The target is an AAA domain-containing protein from Lewinellaceae.

Target sequence: MNFILIFGPPAVGKMTVGKALAAKTGYKLMHNHVSLELANRFFDFGTDPFRKIDRLVRFGVFEVVADSDLPGFIFTFCWAMGLPEDRKYVDQIVKIFTDAGAKVHYVELTASQATRLKRNRHPDRLAEKPSKRNIAHSEKCLLSDDENYRENTLPGEMPERKIFKINNESLTADEVADLVMGHYGFPADV

Starting nanobody, numbered sequentially along the chain: EVQLVESGGGQVETGGSLRLSCQASGSSFPIYAMAWFRQRPGKEREFVATINEDGDATTYGSSVKGRFTISRDNAKSTVYLQMNSLKPEDTAVYYCYANWDGSHSWGQGTQVTVSS

Predicted starting complex, target first:
Amino acid sequence: MNFILIFGPPAVGKMTVGKALAAKTGYKLMHNHVSLELANRFFDFGTDPFRKIDRLVRFGVFEVVADSDLPGFIFTFCWAMGLPEDRKYVDQIVKIFTDAGAKVHYVELTASQATRLKRNRHPDRLAEKPSKRNIAHSEKCLLSDDENYRENTLPGEMPERKIFKINNESLTADEVADLVMGHYGFPADV
Amino acid sequence: EVQLVESGGGQVETGGSLRLSCQASGSSFPIYAMAWFRQRPGKEREFVATINEDGDATTYGSSVKGRFTISRDNAKSTVYLQMNSLKPEDTAVYYCYANWDGSHSWGQGTQVTVSS
């Protein structure tokens, strides 16, 4: 099985690239919001019981998928490089898949803040992420997140992971997916 | 900064062949994702082909699969596009693209014209 972790800052296009890659390969996609929406039905965002449900759902899915006959699985994550707990979280996920014999592929997306602000307002994103429909609020969250966290690697950071880092400033999600498929040799879905 | 220079464009008859070259300069030609895109008259940019750093994995656009072959020579810092069985609809400006560690570069393009 191929496990693909797509990471990068808010509104960089992780979900749209993940969807394009899934469509081209037939791989299954779990984007970050799937479990958050479920948890938010019961508890307010960011509370302890909210986080417990979110984690339970994600790790339950990861364990079942990793032990399955699926050819590939795509997960998106906004990874804060300076937070030890984010690194531990990613390492836990990766261990589930590597213990099951999966190949792990790291795809990092980067784009300017100006471009990510424009993408944050795009109707397709708002349709897929109902929690982002308050644009004034989501824009403040994006700006605050950029101010408080580093969500892209520095040159030469984590070289053992062989991160495929793509600046998608001038690329469509389909074009990024084509580059990812060519880089790793993923077969096209017929 | 990496500079990309395309060559090998020109005019060819339907059914003919051309070989495009894209030479990278300015820094080492290490771990680039190299690709070809094209823009046909009045159309949006279209993905043509991509190749990984080792040359052992490739992906092609559906309109060119089976007719075009991408390859690379890392010793020459060059990527190639062998275009066979050319059709009038292959008439376009062909652009070389490189991606490395969050940076990217585009060539200026080379014109390919396929006449009937």
């Amino acid at each position: 099985m191929n496990f693909i972790l797509i990471f990068g800052p808010p509104a960089v296009g992780k979900m749209t690239v993940g969807k394009a890659l899934a469509a081209k390969t037939g791989y299954k996609l779990m984007h970050n919001h799937v479990s958050l929406e479920l948890a938010n039905r019961f508890f307010d965002f960011g509370t302890d019981p909210f986080r417990k449900i979110d984690r339970l759902v994600r790790f339950g899915v990861f364990e079942v998928v990793a032990d399955s006959d699926l050819p590939g699985f795509i997960f998106t994550f906004c990874w804060a490089m300076g937070l030890p707990e984010d690194r531990k979280y990613v390492d836990q996920i990766v261990k589930i898949f590597t213990d099951a014999g999966a190949k792990v592929h790291y795809v990092e997306l980067t784009a300017s803040q100006a471009t990510r602000l424009k993408r944050n307002r795009h109707p397709d994103r708002l349709a897929e992420k109902p929690s982002k429909r308050n644009i004034a609020h989501s824009e403040k969250c994006l700006l605050s997140d950029d101010e408080n966290y580093r969500e892209n690697t520095l040159p030469g950071e984590m070289p053992e992971r062989k991160i495929f880092k793509i600046n998608n400033e001038s690329l469509t999600a389909d074009e990024v997916a084509d580059l990812v498929m060519g880089h790793y040799g993923f077969p096209a879905d017929v | 900064e990496v500079q990309l220079v395309e060559s090998g464009g020109g005019q060819v008859e339907t059914g003919g062949s051309l070989r495009l070259s894209c030479q990278a300069s300015g820094s080492s030609f290490p771990i680039y994702a190299m690709a070809w895109f094209r823009q046909r008259p009045g159309k949006e940019r279209e993905f043509v082909a991509t190749i990984n750093e080792d040359g052992d994995a490739t992906t092609y656009g559906s309109s060119v699969k089976g007719r075009f072959t991408i390859s690379r020579d890392n010793a020459k810092s060059t990527v190639y596009l062998q275009m066979n069985s050319l059709k009038p609809e292959d008439t376009a400006v062909y652009y070389c693209y490189a991606n490395w560690d969050g940076s990217h570069s585009w060539g200026q393009g080379t014109q390919v014209t396929v006449s009937s």

Every structure and outcome here comes from computation, so changes in binding are predictions, not measurements.

What happens when the binder's CDR3 receives D101L?

Result: The change is predicted to destabilize the complex severely. Asp101 only grazes target Pro155, Gly156 and Lys165, yet with leucine the binder cannot be placed reliably. Such light contacts do not explain the loss, and the starting design remains the incumbent.

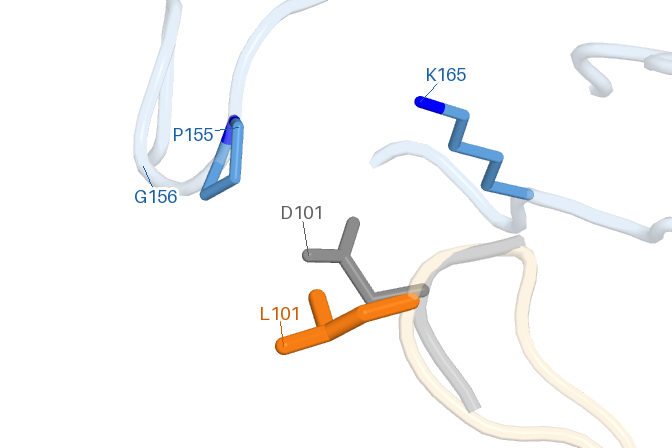
D101L beside target Pro155, Gly156 and Lys165, with the old side chain gray, the new one orange and target residues blue. Throughout, dashed lines are the polar contacts of just the one model drawn; the text counts only contacts that most of the models share.

How does CDR3 respond to Y97L with N99D?

Result: This is a far poorer predicted binder. Tyr97 lies against target Leu171 and Leu179, while Asn99 touches Ile166 and hydrogen-bonds to the backbone of Lys165 and Asn167. No dependable pose remains. Leucine covers less surface and aspartate lacks asparagine's hydrogen-bond donor, so either could be responsible.

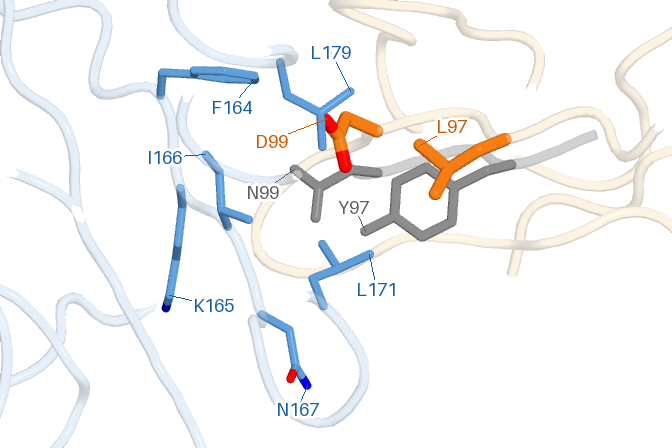
Y97L and N99D with target Phe164 through Asn167, Leu171 and Leu179.

What about N99T and H104E in the same loop?

Result: The pair is predicted to stabilize the complex greatly, giving a new incumbent. Thr99 trades asparagine's backbone hydrogen bonds for contact with target Phe164. Glu104 leaves histidine's partner, target Asn167, and hydrogen-bonds to Ser170. Binder Glu53 also gains a bond to target His183. Threonine's methyl group plausibly suits an aromatic ring, and a carboxylate suits a hydroxyl, but the credit cannot be divided.

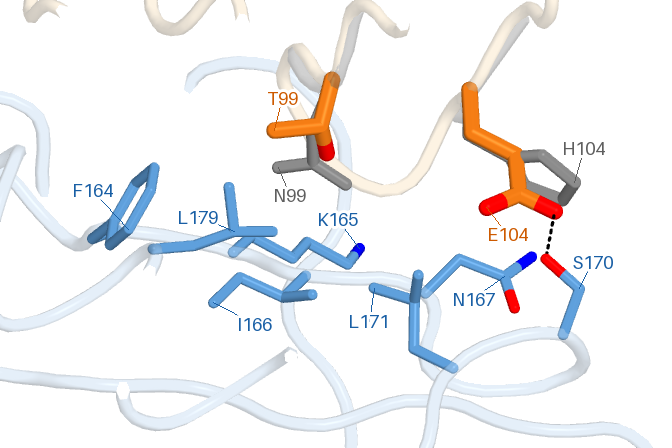
N99T and H104E with target Phe164, Asn167 and Ser170.

Next, what do A35L in CDR1 and T50S in CDR2 do?

Result: They are predicted to be highly damaging. Leu35 presses against target Leu179, which alanine scarcely reaches, while Ser50 loses threonine's hold on Leu179 and Gly182. Binder Thr99 gains contact with Leu179, but Tyr97 loses it. The new bulk may displace packing that already fits.

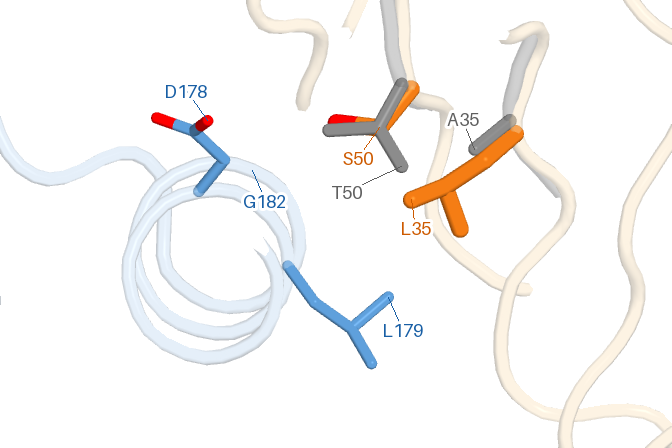
A35L and T50S with target Asp178, Leu179 and Gly182.

How does Y32Q in CDR1 fare?

Result: It gives a better predicted binder and is carried forward. Tyr32 has no lasting target contact, whereas Gln32 rests against target Phe164 and hydrogen-bonds to the backbone of Ile163. A flexible amide probably reaches this backbone more easily than a rigid ring, apparently outweighing the loss of binder Glu53's bond to target His183.

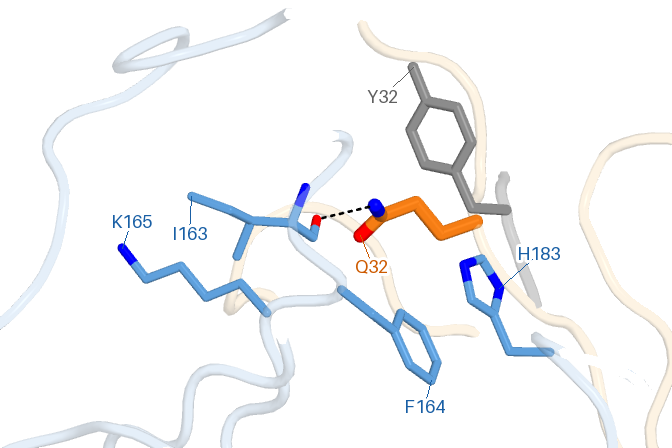
Y32Q with target Ile163 and Phe164.

What follows from N52H in CDR2?

Result: A large destabilization is predicted. Both asparagine and histidine lie against target His183 and hydrogen-bond to its backbone, so the contacts offer no explanation. The incumbent keeps Asn52.

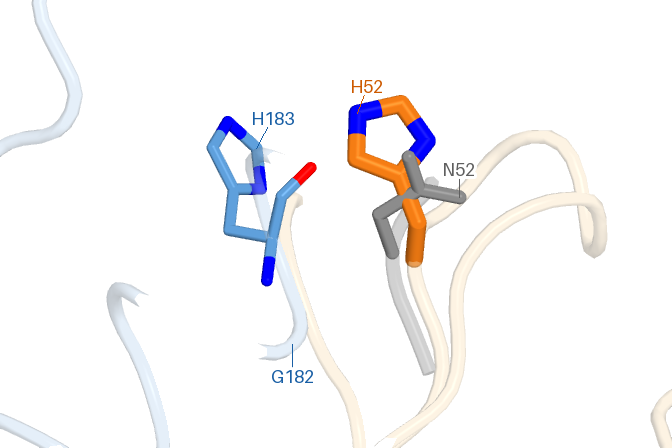
N52H with target Gly182 and His183.

And A33S, back in CDR1?

Result: It is predicted to be tolerated, without gain. Serine meets target Phe164 as alanine does, and its hydroxyl finds no hydrogen-bonding partner on the target. Either small residue seems to fit, and Ala33 stays.

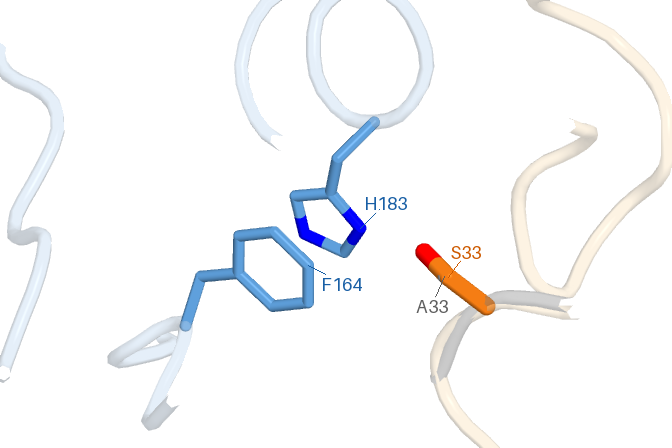
A33S with target Phe164 and His183.

What if A57Y in CDR2 accompanies Y97D?

Result: The design is a much poorer predicted binder, with no trustworthy pose. Ala57 only brushes target Gly182 through Gly185, whereas Tyr97 covers Leu171 and Leu179. Putting a charge against those leucines is probably costly, although Tyr57 could contribute too.

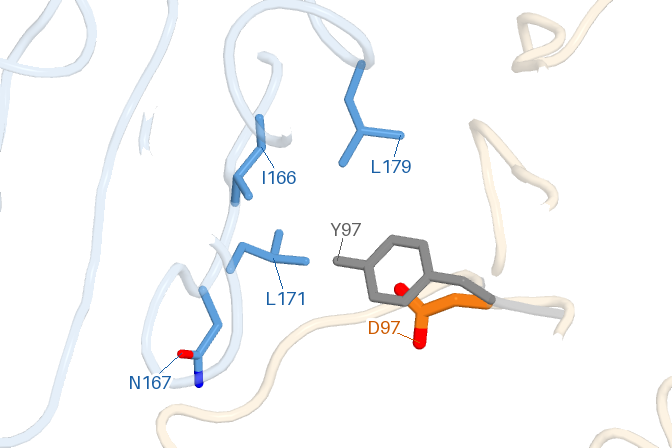
Y97D laid onto the earlier design's pose, with target Leu171 and Leu179.

How do Q32Y and Y97E compare with the incumbent?

Result: They are predicted to destabilize the complex sharply, leaving its arrangement uncertain. The changes remove Gln32, which engages target Ile163 and Phe164, and the ring covering Leu171 and Leu179. An earlier incumbent has a defined pose with Tyr32, which points to Glu97, a charge facing hydrophobic side chains, as the main problem.

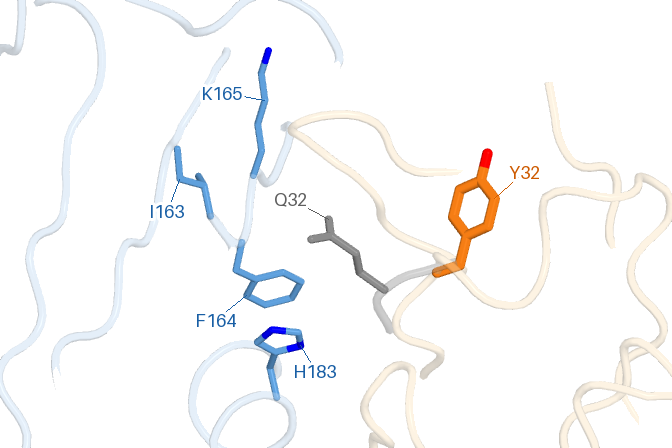
Q32Y laid onto the earlier design's pose, with target Ile163 and Phe164.

What comes of T50I with G102L in CDR3?

Result: The combination is predicted to be very damaging. Ile50 keeps threonine's contacts with target Leu179 and Gly182. Leu102 touches target Pro155, Ile163 and Lys165 but loses glycine's backbone hydrogen bond to Lys165. Binder Gln32 lets go of Ile163 and Phe164, and framework Phe37 moves from target Glu175 to Leu171 and Leu179. The added bulk seems to shift the whole binder.

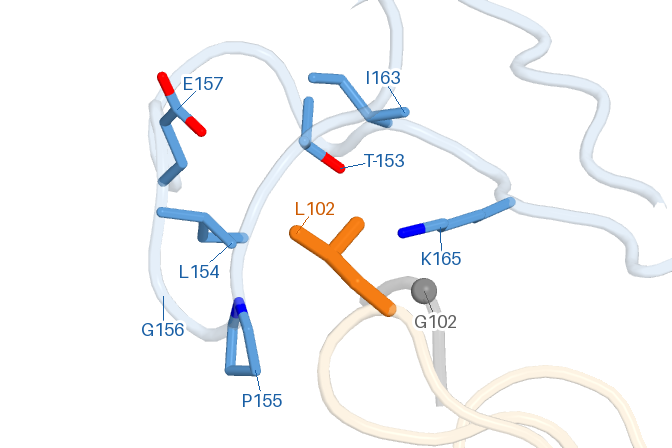
G102L with target Pro155, Ile163 and Lys165, the old binder laid onto the new pose.

What happens when A33S is joined by T59Y in CDR2?

Result: The pair is predicted to be advantageous and becomes the incumbent. Ser33 still meets target Phe164. Tyr59 gives up threonine's hydrogen bond to the target Gly182 backbone, keeps contact with Met181 and extends to Asp178. Since A33S alone is neutral, the gain probably comes from the broad ring lying along this target helix.

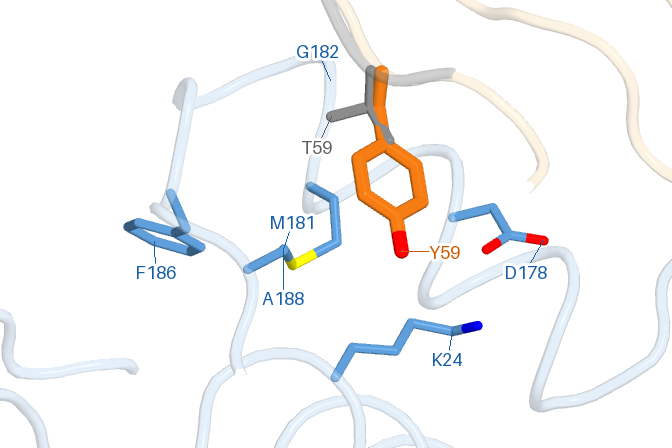
T59Y with target Asp178, Met181 and Gly182.

How does the binder take T50Y with D101W?

Result: Predicted binding is far poorer. Tyr50 retains target Leu179, reaches Gly182 and hydrogen-bonds to His183, while Trp101, like aspartate, only skims the region around Gly156 and Lys165. Despite further gains elsewhere, binder Gln32 and Ser33 both lose target Phe164, and Gln32 loses its bond to Ile163. The new contacts may not repay CDR1's detachment.

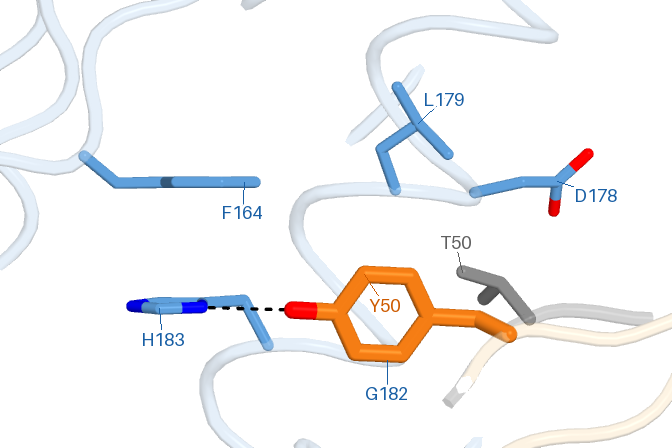
T50Y with target Phe164, Leu179, Gly182 and His183.

What does T99V do in CDR3?

Result: Predicted stability is essentially unchanged. Valine has threonine's branched shape, keeps target Phe164 and adds Ile166. Shape therefore seems to matter more here than the hydroxyl. Thr99 is retained.

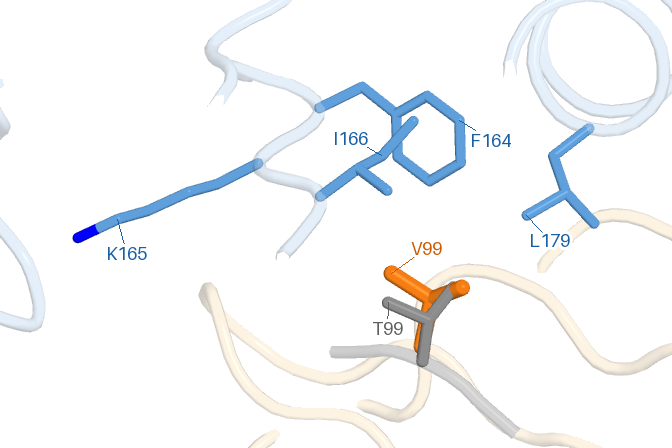
T99V with target Phe164 and Ile166.

Now, what of T58F and Y59W in CDR2?

Result: Both together are predicted to be tolerated, but the incumbent stands. Phe58 is as marginal to target Gly182 as threonine is. Trp59 keeps tyrosine's contacts with target Asp178 and Met181, hydrogen-bonds to Asp178 and reaches Ala188. Either ring appears to suit this surface, though the extra contacts bring no net gain.

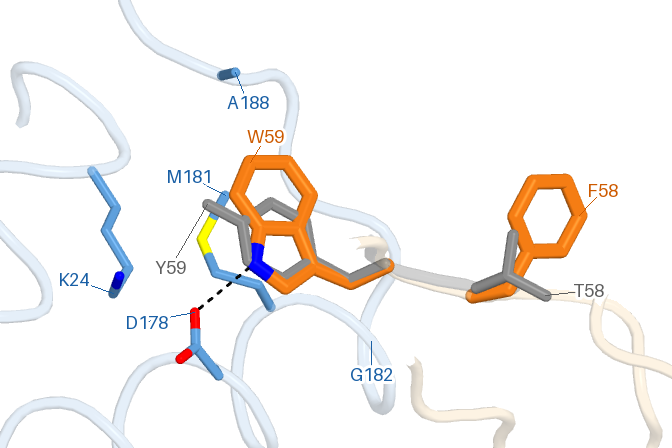
T58F and Y59W with target Asp178, Met181, Gly182 and Ala188.

Where do A35I and G102Q lead?

Result: They give a poorer predicted binder. Ile35 contacts target Leu179 more fully than alanine, but binder Thr50 and Tyr97 lose it. Gln102 keeps glycine's backbone bond to target Asn167 and loses the one to Lys165, while binder Gln32 loses its bond to Ile163. New contacts, including a salt bridge from binder Asp101 to target Lys165, apparently fail to compensate.

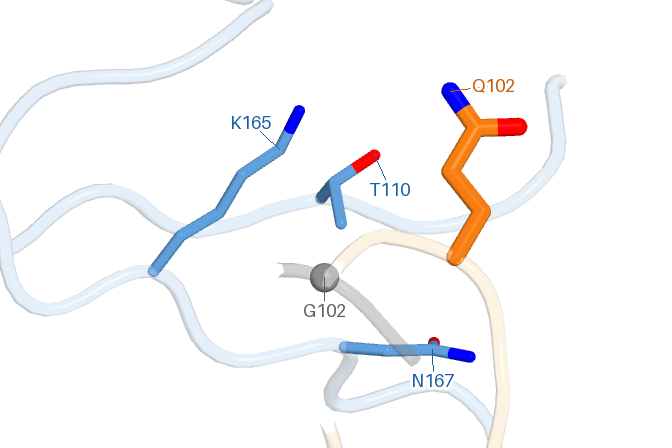
G102Q with target Thr110, Lys165 and Asn167.

The best design overall carries Y32Q, A33S, T59Y, N99T and H104E. It is a far better predicted binder than the start, with a confidently modelled interface.

Final sequence: EVQLVESGGGQVETGGSLRLSCQASGSSFPIQSMAWFRQRPGKEREFVATINEDGDATYYGSSVKGRFTISRDNAKSTVYLQMNSLKPEDTAVYYCYATWDGSESWGQGTQVTVSS

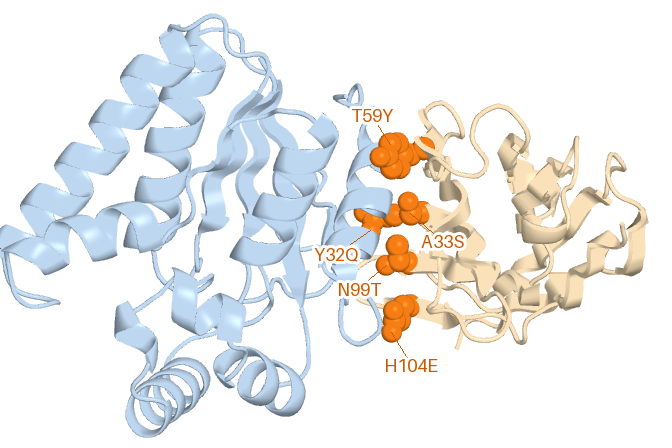
The final complex, with the target pale blue, the binder pale orange and side chains that differ from the start as orange spheres.

What, then, does this target want? Around its Phe164 strand, the predictions favor binder Gln32 for backbone hydrogen bonding, alanine or serine at 33, and threonine or valine at 99. They favor keeping Gly102, whose backbone bonds to target Lys165 and Asn167, and Glu104, which bonds to Ser170.

Along the target's Glu175 to His183 helix, they favor binder Tyr97 over Leu171 and Leu179, a compact Thr50, Asn52 at His183, and an aromatic residue at 59 against Asp178 and Met181. The binder's framework, never varied, completes the interface: Phe37 and Arg45 meet target Glu175, Phe47 meets Asp178, and Trp106 meets Ser170 and Leu171.

The predictions argue against a negative charge at binder position 97, histidine at 52 and leucine at 101. They also discourage extra bulk at 35, 50 and 102, though those changes appear only in pairs. In those designs, each local gain comes with the loss of established contacts.